# Fitting an antibody Fv to a YdbS-like PH domain

How do you bury a greasy loop while satisfying the charges and backbone groups on the strands beside it? That was the problem posed by this site on a YdbS-like PH domain-containing protein from Rubrobacteraceae. All structures and binding outcomes here were computed, not measured.

Target sequence: MGAPIAEAAAHRNTIVRVYEDRVELVSGWLGERVETVRHRDIADVRVQGLVNCTLHIWSNSGRLYRLGRMALPDARAVKAAIERQKRRAASYE

Starting Fv: VH: EVQLVQSGAEVKKPGSSVKVSCKASGYTFTDYSMSWVRQAPGQGLEWMGEIIFIFDRTYYAQKFQGRVTITADESTSTAYMELSSLRSEDTAVYYCARGGSDGDQGGIYWGQGTLVTVSS VL: NFMLTQPHSVSESPGKTVTISCTRSSGSIGSGYVQWYQQRPGSAPTTVIYRNSNRPSGVPDRFSGSIDSSSNSASLTISGLKTEDEADYYCQSFDKSTSSVVFGGGTKLTVL

The two are predicted to dock like this:
């Protein structure tokens, strides 16, 4: 139940939070839906664009999460946090 | 300048299907969810389902599960709602509605509505 | 899904105050945010209250929203009633257990 390692607004209606064990994505009618993806289930993470960036998260099951309209520093910070946690999870095993 | 423009009114026979379109403009189509809500004449609002692009998922109200299909064409920024096995009680105005955000202060944006009349 | 029950109709004179209730049938009213929509005849709904008590830009401050855990309900209060407030009003919340948006049955407000 710890605090998120990284947190960013992907766009006004979506919040992404990186935790030690998972990523949480928030969306829906007024932000009431939460999707959780474990780091080990993330296949790839990419940042695309400069001013209004899109963060792409591909899951191992083939699902693509598209987080548009992010500031570039925020998109990069979230990507780096996910990659760090994936590396930590891999070295622990 | 967010606009949701829906297809025109339809008259359908019982047992048939209807597919209503909702063309979005004024924002990035895939950044927000799109819901469908209907309202029978003189009746209340009834949520039918929504598509959430960033999750790549669609959610349906239990009442409509199996009869409603919500889809979208991202290249044309158009959402669709198809309702099958139509009955007279399906006569209603069907609205598309874009989900709001914190920055829009609860700004749910609604289409103009599409009247679907089911009669023999 | 839980149900949101509203009075079928309410009426009040111009300049007075009306309160429209929205009672949740199961689970706590506080477990989700409540929105309120105004719908005039022939028009799509518009938001007058979101997240229990917030007003969108452009909505007069005579519209207010609240929740009451003891009665398991939400309320829309309209003070200083104007004839233009005559409309249907719907409350709305989210049912996490069924992943569904739930609307109340609606209340017709008549300003006499």
């Amino acid at each position: 139940m710890g605090a998120p390692i990284a947190e960013a607004a992907a766009h006004r209606n979506t919040i992404v939070r990186v935790y030690e064990d998972r990523v949480e994505l928030v969306s829906g009618w007024l932000g009431e839906r939460v999707e959780t993806v474990r780091h080990r289930d993330i296949a790839d993470v990419r940042v695309q664009g400069l001013v209004n960036c899109t963060l792409h998260i591909w899951s191992n099951s083939g699902r693509l999460y598209r987080l548009g309209r992010m500031a570039l520093p925020d998109a990069r910070a979230v990507k780096a946090a996910i990659e760090r946690q994936k590396r930590r999870a891999a070295s622990y095993e | 300048e967010v606009q949701l423009v829906q297809s025109g009114a339809e008259v359908k026979k019982p047992g048939s299907s209807v597919k209503v379109s909702c063309k979005a403009s004024g924002y990035t189509f895939t950044d927000y969810s799109m819901s469908w809500v209907r309202q029978a004449p003189g009746q209340g609002l009834e949520w039918m389902g929504e598509i959430i692009f960033i999750f790549d998922r669609t959610y349906y109200a239990q009442k409509f599960q199996g009869r409603v299909t919500i889809t979208a064409d991202e290249s044309t920024s158009t959402a669709y709602m198809e309702l099958s096995s139509l009955r007279s009680e399906d006569t209603a105005v069907y609205y598309c509605a874009r989900g709001g955000s914190d920055g829009d202060q609860g700004g749910i944006y609604w289409g103009q509505g599409t009247l679907v009349t089911v009669s023999s | 899904n839980f149900m949101l029950t509203q009075p079928h109709s309410v009426s009040e004179s111009p300049g007075k105050t009306v309160t429209i209730s929205c009672t949740r049938s199961s689970g706590s009213i506080g477990s989700g945010y409540v929105q309120w929509y105004q719908q005039r005849p022939g028009s799509a709904p518009t938001t007058v209250i979101y997240r229990n008590s917030n007003r969108p830009s452009g909505v007069p401050d005579r519209f207010s929203g609240s929740i009451d855990s003891s009665s398991n309900s939400a309320s829309l209060t309209i003070s200083g009633l104007k004839t233009e407030d005559e409309a249907d009003y719907y409350c709305q919340s989210f049912d996490k257990s069924t992943s569904s948006v739930v609307f109340g049955g609606g209340t017709k407000l008549t300003v006499l």

H: and L: mark the binder's heavy and light chains, and unprefixed residues belong to the target. Numbering is sequential along each chain. Each trial was built on the best design so far, called the parent.

In the starting model, target W29 sat between the two variable domains, CDR-H2 lay against the neighboring strands, and CDR-H1 met the loop around target H11.

## CDR-H2 and the strand surface

Trial 1, H:F55L, gave a loss in predicted affinity. The phenylalanine had covered L25, V26, S27, R33 and E35, whereas leucine kept only E35 and a backbone hydrogen bond to R63. A broad, flat ring probably covered these strands better than a smaller branched side chain.

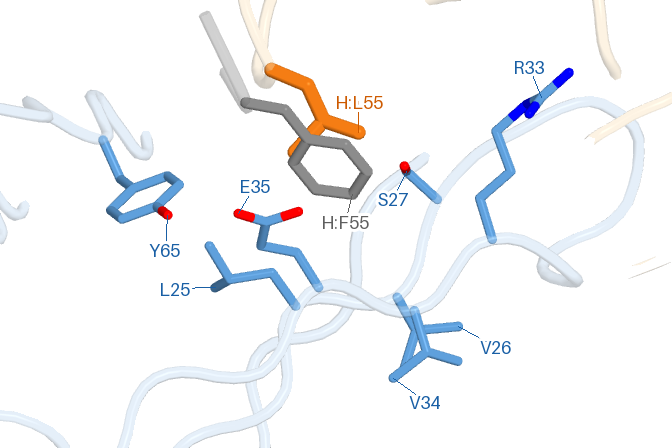
H:F55L beside target L25, V26, S27 and E35, with the old side chain gray, the new one orange and the target blue. Only one of the repeated predictions is pictured each time, with dashes for its possible hydrogen bonds; the text goes by what most predictions agree on, which may be fewer bonds.

Trial 2 paired H:S33N with H:F55L, and predicted affinity worsened. H:S33 in CDR-H1 had only grazed G28 and W29. The variant could not be placed reliably, so the asparagine's effect was unclear.

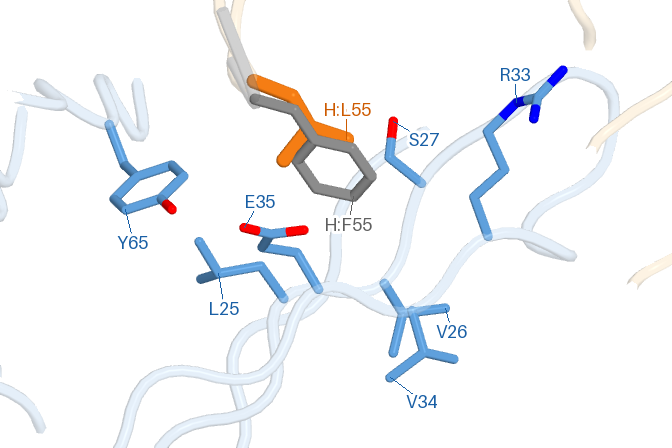
H:F55L with target L25, S27, R33 and Y65.

When trial 3 introduced H:I54N, H:S101W and L:S99Q, modelled binding improved. In CDR-H2, isoleucine had rested against T14, S27 and R66. Asparagine kept the R66 contact, hydrogen-bonded to T14 and paired backbone to backbone with R66.

In CDR-H3, tryptophan extended the serine's reach from R12 and N13 to I15, L30 and G31. In CDR-L3, glutamine kept the backbone bond to R33 and added a hydrogen bond to the V34 backbone. Any of the three could have helped, and all went into the new parent.

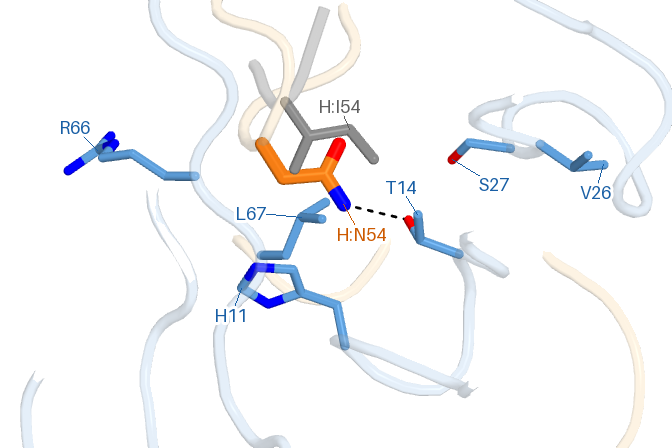
H:I54N with target T14, S27 and R66.

## Around the two target loops

The trial 4 variant, H:S33N with L:G32H, was predicted to bind less strongly than the parent. Asparagine settled against G28, while the CDR-L1 histidine, like the glycine before it, hardly reached E32. H:I52 lost G28, H:W47 lost W29 and H:W101 lost R12. The larger residue at H:33 may have crowded the loop, although it was not tested alone.

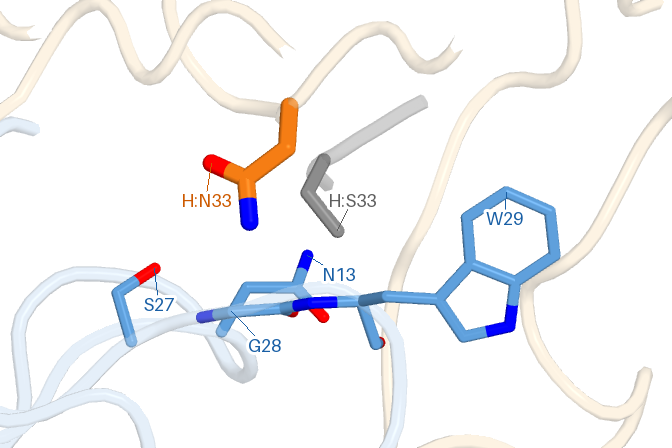
H:S33N with target N13, G28 and W29.

Trial 5, combining H:S33D, H:W101Y and L:Q99A, led to a large loss in predicted affinity. Aspartate gained a hydrogen bond to the G28 backbone, but tyrosine missed R12 and I15, and alanine could not bond to V34. W29 also lost contact with H:V37, H:W47 and H:A97. A carboxylate is costly to bury, and one here may have unseated the tryptophan.

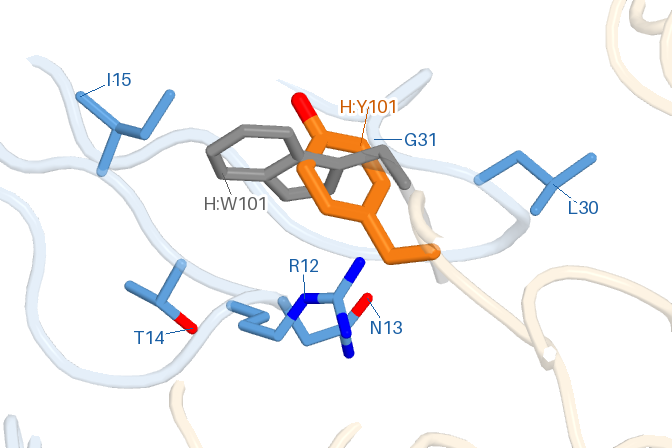
H:W101Y with target R12, N13, I15 and L30.

Trial 6 made H:D31S, H:R57L and L:Q99A, and computed affinity fell. Serine gained a backbone bond to N13 but gave up the salt bridge to R69. Leucine still touched E35 and R63 without pairing with the E35 charge, and alanine again dropped the V34 bond. Together, these polar losses plausibly explained the result.

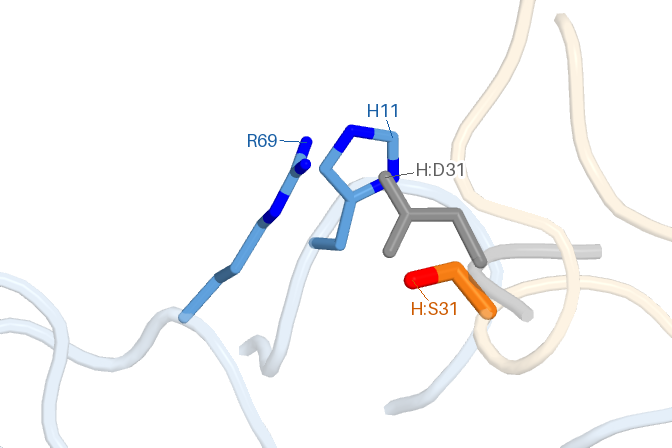
H:D31S with target H11 and R69.

## CDR-H2 and its polar neighbors

With H:N54S introduced in trial 7, predicted binding improved, and this variant became the parent. Serine kept both the T14 hydrogen bond and the backbone pairing with R66, while shedding the packing against R66. Two light-chain contacts also disappeared, so the contacts did not explain the gain. Perhaps the smaller side chain made the same bonds with less strain.

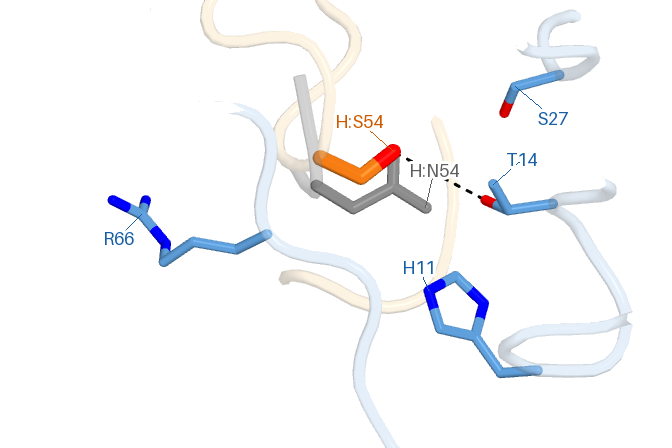
H:N54S with target T14, S27 and R66.

Trial 8's variant, carrying H:E50S, H:F53Y and H:G100V, was expected to bind far less strongly than the parent. No dependable complex emerged. In the parent, H:E50 had bonded to the W29 backbone and paired with R33, H:G100 had made a backbone bond with W29, and H:F53 had merely brushed R66. Removing the charge or crowding the glycine position could each have been responsible.

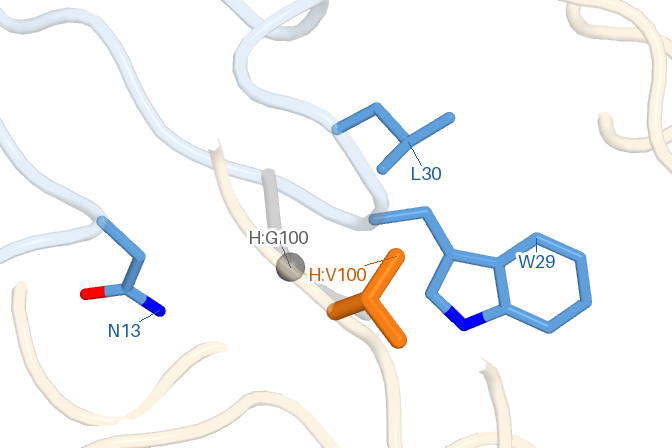
H:G100V with target N13, W29 and L30.

Trial 9, H:R57H plus H:G99M, brought a drop in predicted affinity. Histidine stayed against R63 but lost the E35 salt bridge. Methionine in CDR-H3 made contact with W29, yet H:V37 lost that residue, H:S33 lost G28 and H:I52 lost S27. The new bulk seemed to displace existing packing.

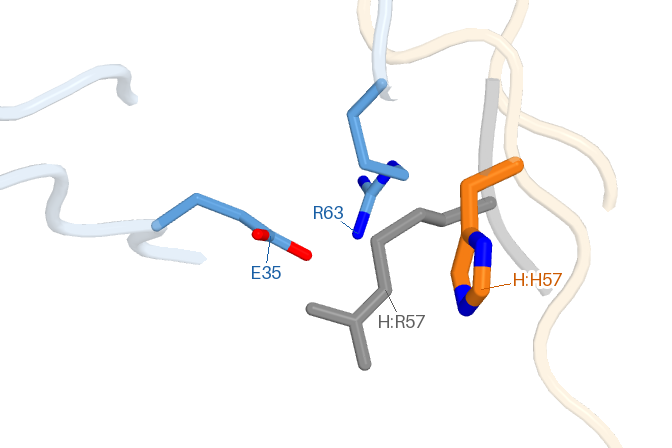
H:R57H with target E35 and R63.

Trial 10 applied H:F55L to the current parent, and modelled affinity worsened. Leucine held L25, E35 and Y65 but fell short of V26 and S27. Those two contacts had also vanished in trial 1, which strengthened the case for the ring.

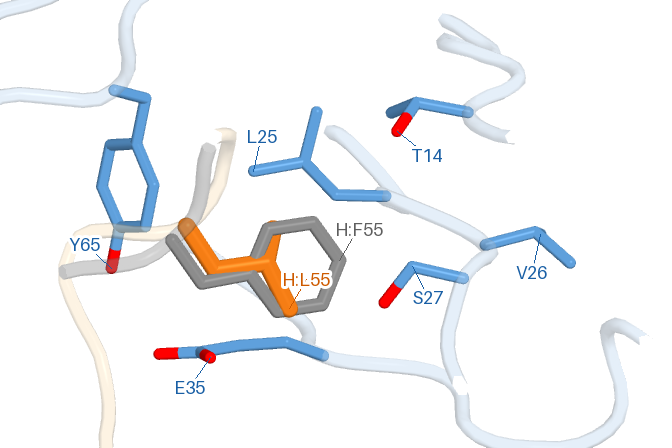
H:F55L with target L25, V26, S27 and Y65.

When H:F55N, H:R57N and L:Y33H went in for trial 11, predicted binding weakened sharply. The model offered no trustworthy arrangement to inspect. The changes removed both the ring over the strands and the charge facing E35, either a likely cost. L:Y33 had bonded to E32 through its backbone, so its part was harder to guess.

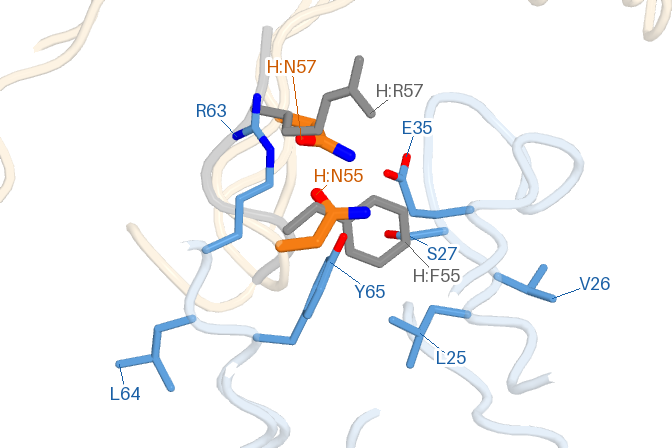
H:F55N and H:R57N laid onto the parent's pose, with target L25, E35, R63 and Y65.

The trial 12 variant, with H:E50S, H:R57Y and L:Q99I, was computed to bind much more weakly than the parent. Its placement was also uncertain. The new side chains could not reproduce the salt bridges to R33 and E35 or the hydrogen bond to V34, which probably left that strand short of polar partners.

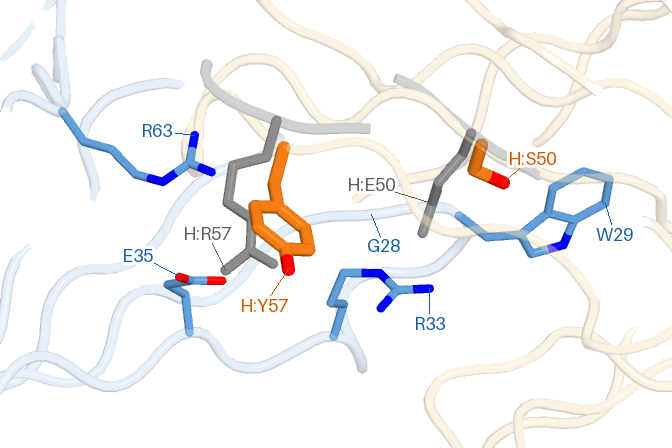
H:R57Y and H:E50S laid onto the parent's pose, with target W29, R33, E35 and R63.

Trial 13, H:F55R with H:Y59F, produced a large loss in predicted affinity. Again there was no reliable structure. Arginine put a positive charge on a partly hydrophobic patch flanked by target arginines, while phenylalanine lacked the hydroxyl with which H:Y59 had bonded to E35. Both were plausible penalties.

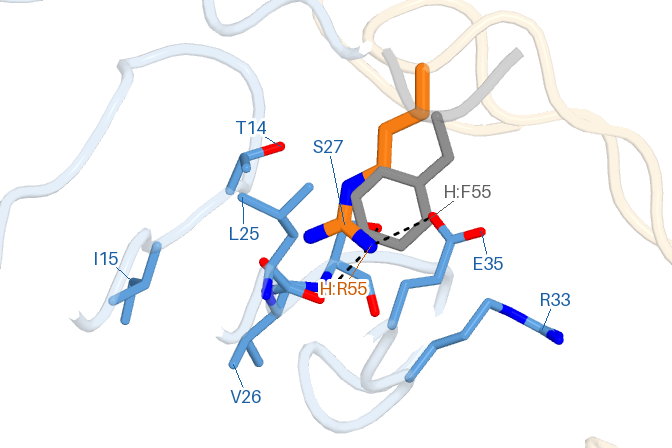
H:F55R with target L25, V26, R33 and E35.

## The CDR3 loops and the rim of the site

Trial 14 made the reversions H:W101S and L:Q99S, and predicted affinity declined. H:S101 gave up I15, L30 and G31 but bonded to the R12 backbone. L:S99 lost the V34 bond and the packing against R33. Gains in CDR-H1 apparently did not make up the difference.

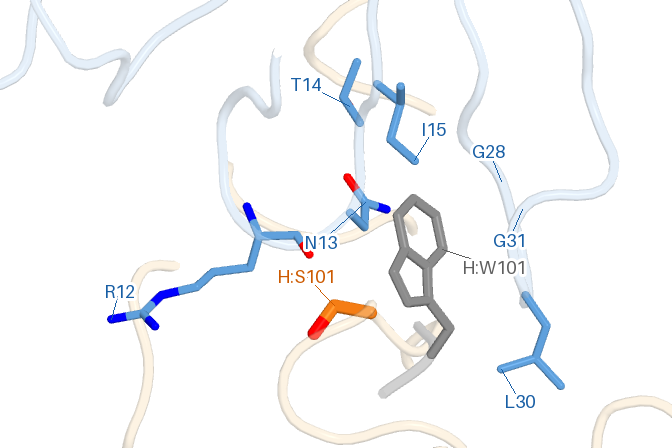
H:W101S with target R12, N13, I15 and L30.

When trial 15 introduced H:W101S and H:Q105D, modelled binding improved, and both changes were kept. Serine touched only N13, and neither residue at H:105 in CDR-H3 made a lasting target contact. H:D31 gained a hydrogen bond to target H11 and packing against R69, and H:S33 bonded to the G28 backbone.

Those same gains had appeared in trial 14, so they could not explain the result alone. This variant differed from that one by keeping L:Q99 and adding H:D105. The glutamine's contacts may have mattered, as may the aspartate's long-range attraction to an arginine-rich site.

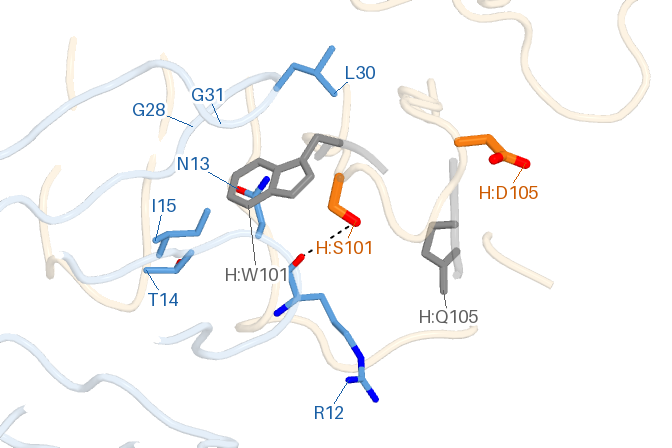
H:W101S and H:Q105D with target R12, N13, L30 and G31.

Trial 16's variant, H:D31Q with L:V101Y, was predicted to bind less strongly than the parent. Glutamine lost the R69 salt bridge and the hydrogen bonds to target H11 and R12. Tyrosine in CDR-L3 reached L30 and bonded to the W29 backbone, but L:Y37 and L:Q92 both lost their hydrogen bonds to W29. The added contacts seemingly did not repay those losses.

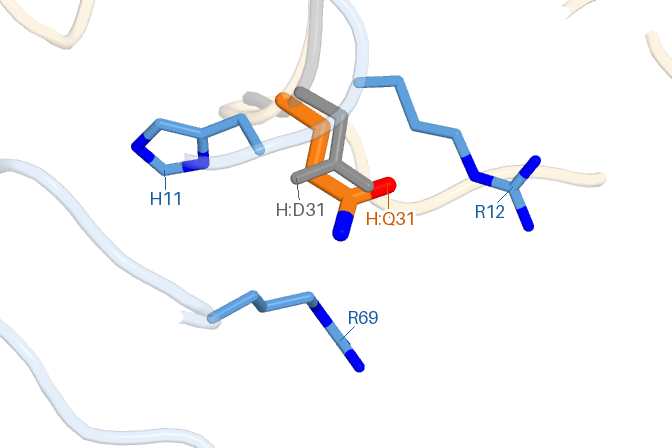
H:D31Q with target H11, R12 and R69.

## The whole interface

The best design came from trial 15 and differed from the start by H:I54S, H:Q105D and L:S99Q. Its predicted binding was far better than the starting Fv's, and its interface was modelled with confidence.

Final Fv: VH: EVQLVQSGAEVKKPGSSVKVSCKASGYTFTDYSMSWVRQAPGQGLEWMGEIIFSFDRTYYAQKFQGRVTITADESTSTAYMELSSLRSEDTAVYYCARGGSDGDDGGIYWGQGTLVTVSS VL: NFMLTQPHSVSESPGKTVTISCTRSSGSIGSGYVQWYQQRPGSAPTTVIYRNSNRPSGVPDRFSGSIDSSSNSASLTISGLKTEDEADYYCQSFDKSTQSVVFGGGTKLTVL

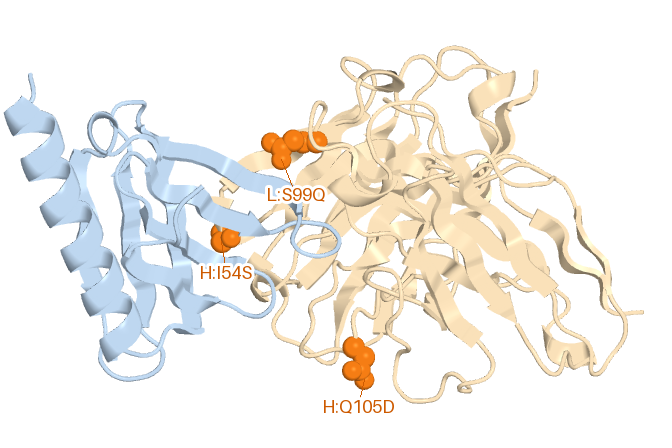
The final complex, with the target pale blue, the binder pale orange and the side chains that differ from the start as orange spheres.

The predictions favored a pocket for W29 lined by H:V37, H:W47, H:I108, H:W110, L:V101 and L:F103, with hydrogen bonds from L:Y37 and L:Q92. Beside it, they favored an aromatic ring at H:55 and a small polar residue at H:54, the two preferences supported by single changes.

Combined changes suggested keeping H:D31 against R69, H:E50 against R33, H:R57 and H:Y59 against E35, and L:Q99 within reach of the V34 backbone. Serine sufficed at H:101 alongside H:D105. Variants that removed those salt bridges or enlarged H:S33, H:G99, H:G100 or L:V101 all fared worse, though always alongside other changes. On that evidence, the models favored keeping the charges paired and avoiding extra bulk around W29.